Substitutions in a minibinder against a DUF6457 protein

The target was a DUF6457 domain-containing protein from Corynebacterium.

Target sequence: MSDKKNTDAEITSAHAWLEAVSAEFDADPQFIRSLTRELLDLTKHVAHGPSRPAAPLTAFLVGVAAGKKLSGEESTEEAATATREKIDAVEALLTRYQGGAHRTNEEQNS

Starting binder sequence: SNNDEDKAKKLKQLLEIDAISFLIGFAAVKKAKKIAKKKGLSKKDEDKLIDKAIKKALKKVLPLAEKAAEIWDQM

Predicted structure:
């Protein structure tokens, strides 16, 4: 029980910050909170794959894609589901790049 | 250990940077679409407005990407 105290406090702190950021952008804080795990995983995969500075740019582009897709009439849950489809598309692209694109990228850079 | 706590704090910062970057992109497009609808813009002019908003928003994300790279270098 005491083992979880530090981790829970840090998770709570991140949620408070994301609530403030969500309010700044007039977004339901549950929207970004429901995507936190997927965004963290995406961050790690992009940073260890194509490029470390690409992770925030990738997250930005997912946000752009979600914004283009969503009319604004969707429930928060529907919006999160649609956004996960965009994240899944990027994860699939990343898998294809890791499977063979590393050689192609190396050849293009040389 | 200190190394584990330090890594956890850096991962939290990286998540925060990505969450902000996501919201910047989402909000930019959402706001541009709202403006286009209010003004009754054609599809062509709506797309131009969205593209302009994305380019402006990207300028806000670039320093976040740079900070994220610095955090990764410390890990």
């Amino acid at each position: 029980m005491s083992d979880k105290k530090n981790t829970d406090a840090e998770i709570t702190s991140a949620h408070a910050w994301l609530e403030a950021v969500s309010a700044e952008f007039d977004a339901d804080p549950q929207f970004i909170r429901s995507l936190t795990r997927e965004l963290l995983d995406l961050t790690k995969h992009v940073a260890h794959g194509p490029s470390r500075p690409a992770a925030p740019l990738t997250a930005f582009l997912v946000g752009v894609a979600a914004g283009k897709k969503l009319s604004g009439e969707e429930s928060t849950e529907e919006a999160a589901t649609a956004t996960r489809e965009k994240i899944d598309a990027v994860e699939a692209l990343l898998t294809r790049y890791q499977g063979g694109a590393h050689r192609t990228n190396e050849e293009q850079n040389s | 250990s200190n190394n584990d706590e330090d890594k956890a704090k850096k991962l939290k910062q990286l998540l925060e940077i990505d969450a902000i970057s996501f919201l910047i992109g989402f909000a930019a497009v959402k706001k541009a679409k709202k403006i286009a609808k209010k003004k009754g813009l054609s599809k062509k002019d709506e797309d131009k407005l969205i593209d302009k908003a994305i380019k402006k928003a990207l300028k806000k994300v670039l320093p976040l990407a740079e900070k994220a790279a610095e955090i990764w270098d410390q890990m």

All structures and binding changes described here were predicted by computation, not observed in experiments.

The first candidate was A19->G/I20->E, in the binder's first helix, where A19 lay against target I32 and I20 against target W17 and V21. It scored above the starting design and became the template. Both new residues only grazed the target, while binder F22 reached target L39. Less bulk may have let the helix settle differently.

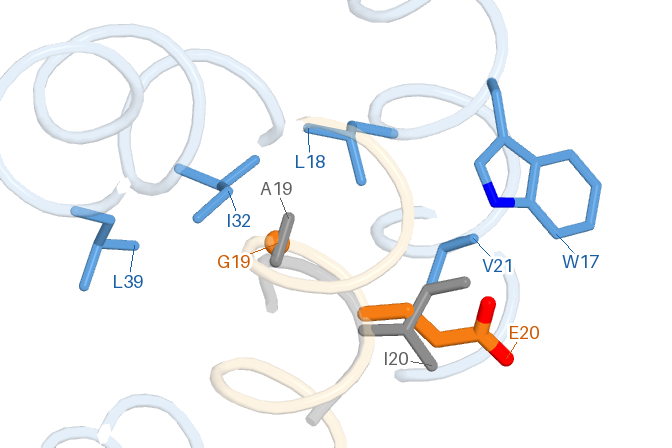
A19->G/I20->E near target W17, L18, V21 and I32, with old side chains in gray, new ones in orange and target residues in blue. Only one of the repeated predictions is pictured each time, with dashes for its possible hydrogen bonds; a bond that most other predictions lack is treated as absent in the text.

Next came D18->T/K30->R. Binder D18 hydrogen-bonded to target T43, and K30 to the backbone of target D26. The candidate scored level with the template, which stayed. T18 preserved its hydrogen bond and touched target L39, but R30 found no lasting partner, so gains and losses may have cancelled.

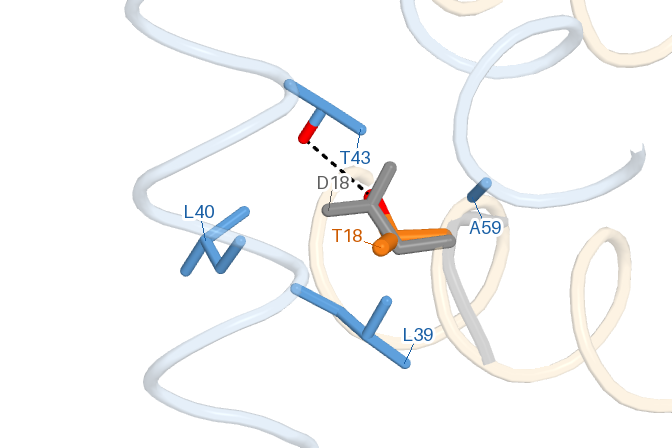
D18->T near target L39, L40 and T43.

I24->V/A68->L changed one residue in each helix: I24 touched target F25 and F60, and A68 touched target P56. The computed effect was neutral, and the pair was set aside. V24 kept the same partners and L68 added target A55, suggesting some tolerance for different hydrophobic sizes.

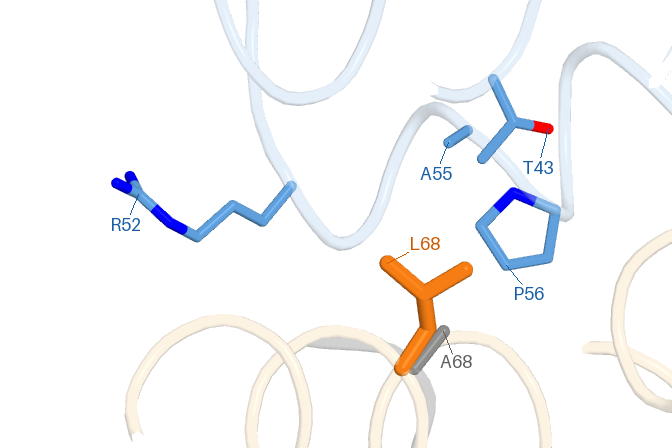
A68->L near target A55 and P56.

D18->T/K30->R returned with K31->Q/K60->I, replacing two binder lysines that had no consistent target contact. This combination was computed to be favorable and became the template. T18 lay against target L39, R30 bonded to the target D26 backbone, Q31 brushed target F25, and I60 stayed off the interface. Since the first pair alone had been neutral, the added substitutions probably mattered, alone or in combination, though the contacts did not show how.

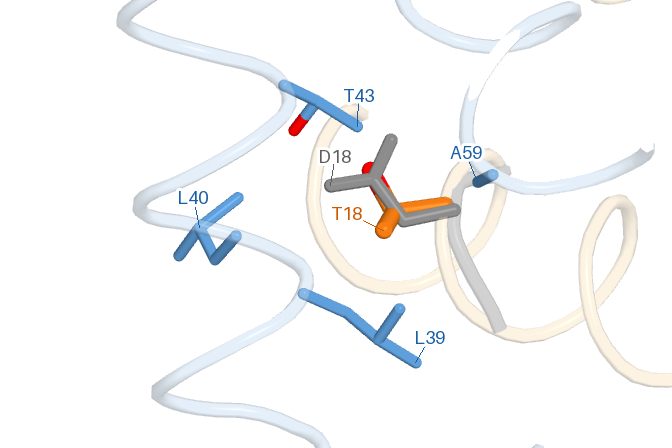
D18->T near target L39, L40 and T43.

In V29->Y/W72->D, the first-helix valine had rested on target V64, G67 and K68, and the second-helix tryptophan had covered target K44, A47, H48 and R52. The candidate scored far below the template. Y29 lost target V64, and D72 only grazed target R52. An acid probably could not replace a broad aromatic surface, even beside basic residues, although the tyrosine may have shared the blame.

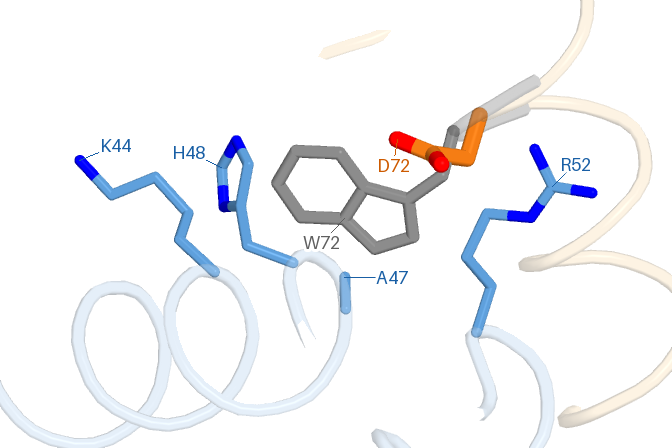
W72->D near target K44, A47, H48 and R52.

L14->F/A27->L enlarged two first-helix residues, one brushing target L40 and the other touching target F25. The pair was computed to be strongly unfavorable. F14 reached target T43 and L27 still met target F25, but binder L23 and I24 both lost that ring. The extra bulk may have pushed the helix out of place.

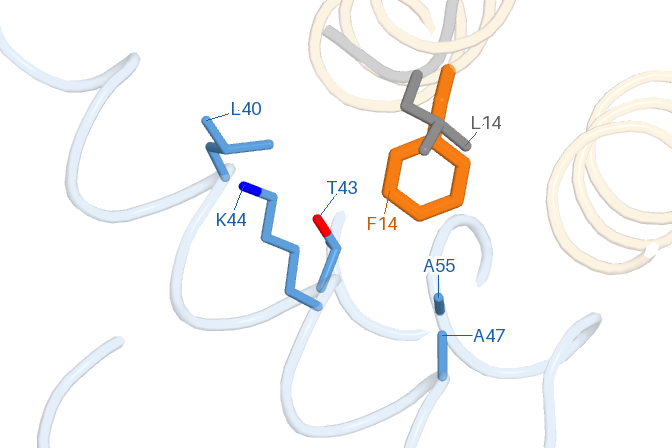
L14->F near target L40, T43 and K44.

L23->A/A27->K also involved target F25, which both original residues touched, with L23 contacting target V21 and I32 as well. It scored far below the template. K27 formed a salt bridge with target E24, but A23 retained only target F25. The new charge pair apparently could not offset lost hydrophobic packing, crowding at binder position 27, or both.

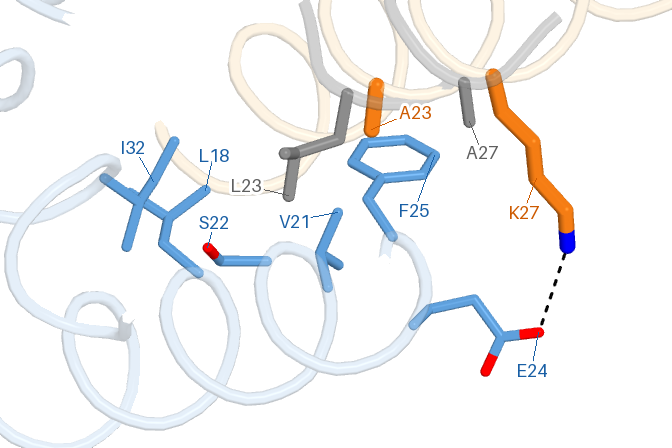
L23->A/A27->K near target V21, E24, F25 and I32.

E66->P/A68->G altered the second helix, where E66 had no regular target partner and A68 touched target P56. The result scored above the template and replaced it. Neither new residue held a target contact, so the interface offered no clear explanation. Proline and glycine both tend to disrupt helices, and they may have reshaped this stretch.

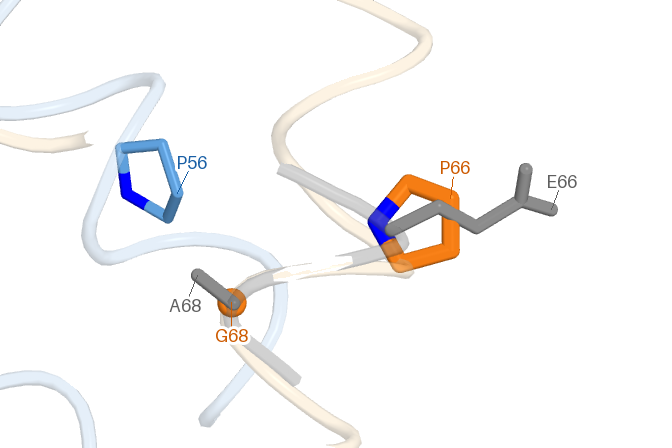
E66->P/A68->G near target P56.

The next candidate was L23->V/V29->A/A57->G/A65->R. Binder L23 touched target V21, F25 and I32, and V29 touched target V64, G67 and K68. In the second helix, A57 met target F60, and A65 met target P53 and L57. The set was computed to be unfavorable. V23 and A29 kept their partners, but G57 scarcely reached target F60 and R65 lost target L57. Thinner hydrophobic packing was a plausible cause, with no single substitution identifiable.

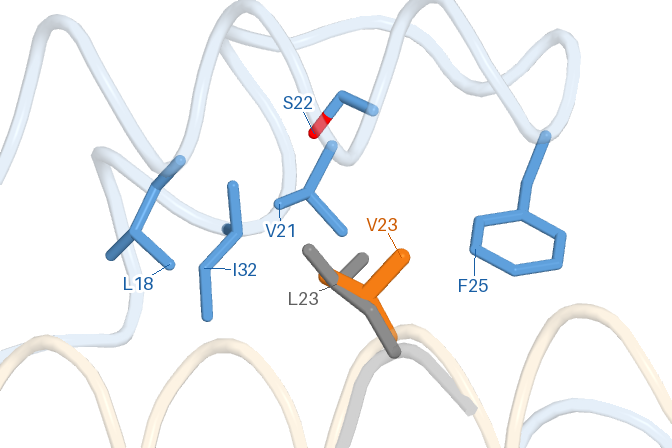
L23->V near target V21, F25 and I32.

S21->R/G25->A changed two small first-helix residues. S21 lay against target P56 and F60, while G25 skimmed target F60, G63 and V64. The candidate scored below the template. R21 bonded to the target P56 backbone and A25 packed more closely, yet binder I17 lost target P56, and binder A65 and A69 lost target P53. The larger side chains may have wedged neighboring surfaces apart.

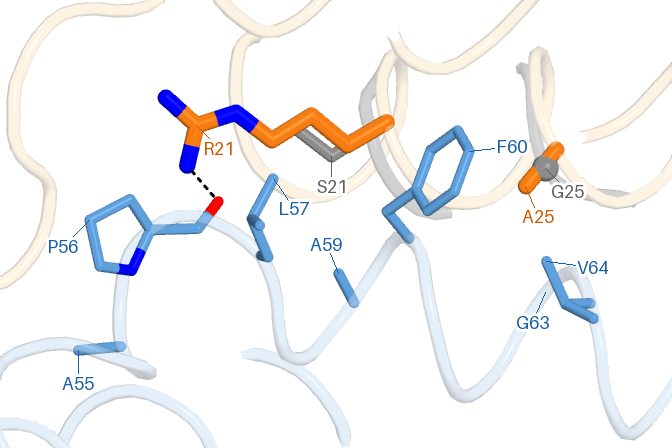
S21->R/G25->A near target P56, F60, G63 and V64.

With E16->G/L23->I, the glutamate had touched target A14 and W17, and the leucine target V21, F25 and I32. The computed effect was unfavorable. G16 made only glancing contact, while I23 kept the leucine's partners. Glycine may have cost packing and helix stability, or isoleucine's branching may have fitted less well.

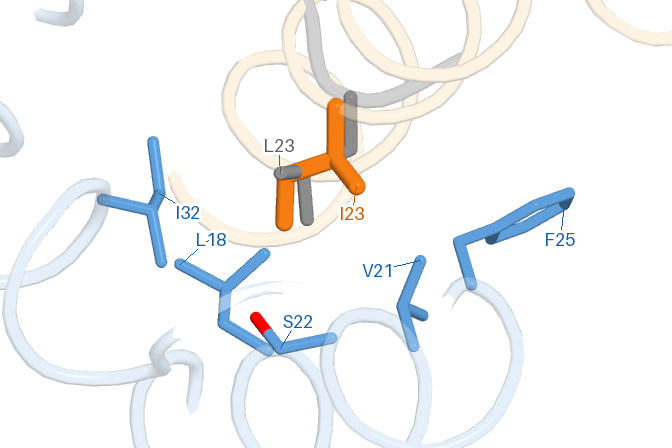
L23->I near target V21, F25 and I32.

E5->R/L58->I replaced a residue near the binder's N-terminus that brushed target N6 and a second-helix leucine on target F60. It scored about even with the template and was not kept. R5 only skimmed target D3 and N6, and I58 still met target F60, consistent with a peripheral charge reversal and a conservative swap changing little.

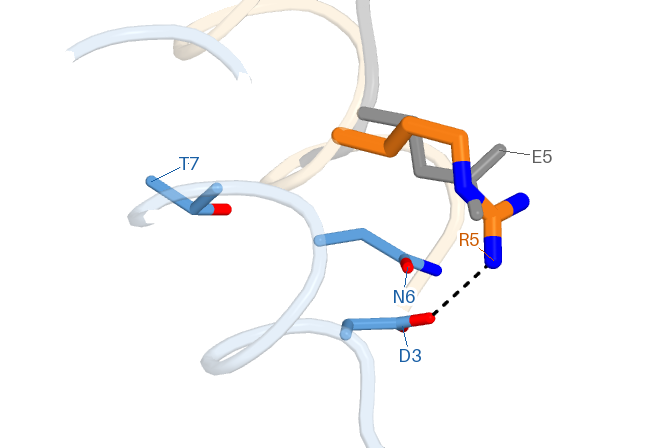
E5->R near target D3, N6 and T7.

A8->N/F26->Y followed in the first helix. A8 touched target T7 and E10, and F26 lay against target F31, G63, A66 and G67. The pair was computed to be neutral, leaving the template unchanged. N8 hydrogen-bonded to target T7, and Y26 added target L70 to the existing partners. Keeping the aromatic ring probably preserved the fit, while the extra contacts brought no evident benefit.

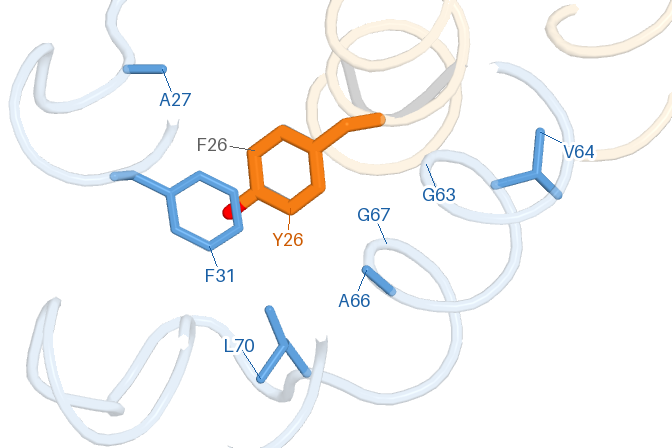
F26->Y near target F31, G63, A66, G67 and L70.

In F22->I/A65->L, the phenylalanine had filled a pocket lined by target F31, I32, L35, L39, A59, V62, G63 and T83, and the alanine had touched target P53 and L57. The candidate scored below the template. I22 reached only target A59, V62 and I87, while L65 shifted to target A54, P56 and L57. An underfilled pocket seemed the likeliest cause, though the leucine could have contributed.

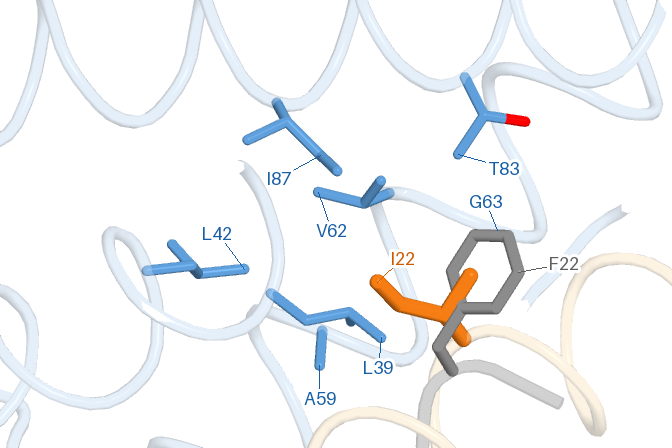
F22->I near target L39, A59, V62 and I87.

A8->D/L15->A/T18->V/R30->K ran along the first helix. A8 touched target T7 and E10, and L15 touched target I11, A14, L18 and T36. In this template, T18 hydrogen-bonded to target T43, and R30 to the target D26 backbone. Together the substitutions were computed to be unfavorable. K30 kept its bond, but V18 could not, A15 met only target L40, and D8 grazed the like-charged target E10. Lost packing, the missing bond and repulsion could each have played a part.

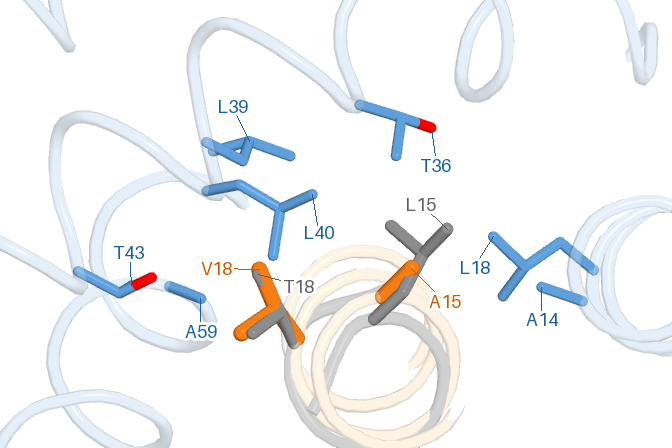
L15->A/T18->V near target A14, L18, T36, L40 and T43.

I54->V/V61->W changed two second-helix residues on target F60, with I54 also touching target V64. It scored below the template. V54 kept its partners and W61 spread onto target P56 and L57, but binder I17 and S21 lost target P56. The large ring may have displaced the first helix.

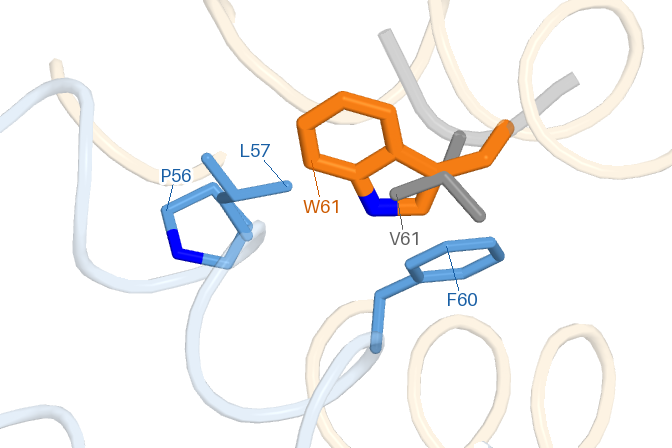
V61->W near target P56, L57 and F60.

The best design therefore carried T18, G19, E20, R30, Q31, I60, P66 and G68. It scored far above the start, with a confidently predicted interface.

Final binder sequence: SNNDEDKAKKLKQLLEITGESFLIGFAAVRQAKKIAKKKGLSKKDEDKLIDKAIKKALKIVLPLAPKGAEIWDQM

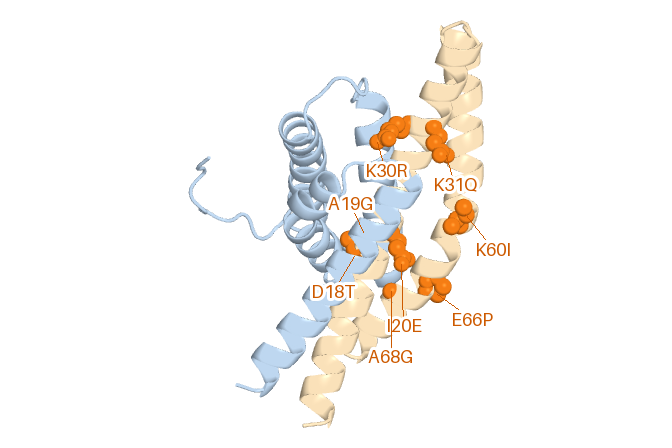
The final complex, with the target in pale blue, the binder in pale orange and side chains differing from the start as orange spheres.

For this target, the predictions favored a hydrophobic first-helix face: F22 in the pocket around target L35 and V62, an aromatic ring at binder position 26 over target G63 and G67, and leucines at binder positions 15 and 23. On the second helix, they favored modest aliphatic residues around target F60 and W72 against target K44, A47, H48 and R52. At the polar edges, the best model had binder T18 bonded to target T43, binder R30 and K33 bonded to target backbone, and binder D73 paired with target R52.

The predictions disfavored candidates that shrank the large hydrophobic anchors or enlarged binder S21, G25, A27, V61 or A65, even when new contacts formed. The gains came with less bulk at binder positions 19 and 68 and with changes at the margins of the interface. Because substitutions always came in groups, these preferences remained inferences about individual positions.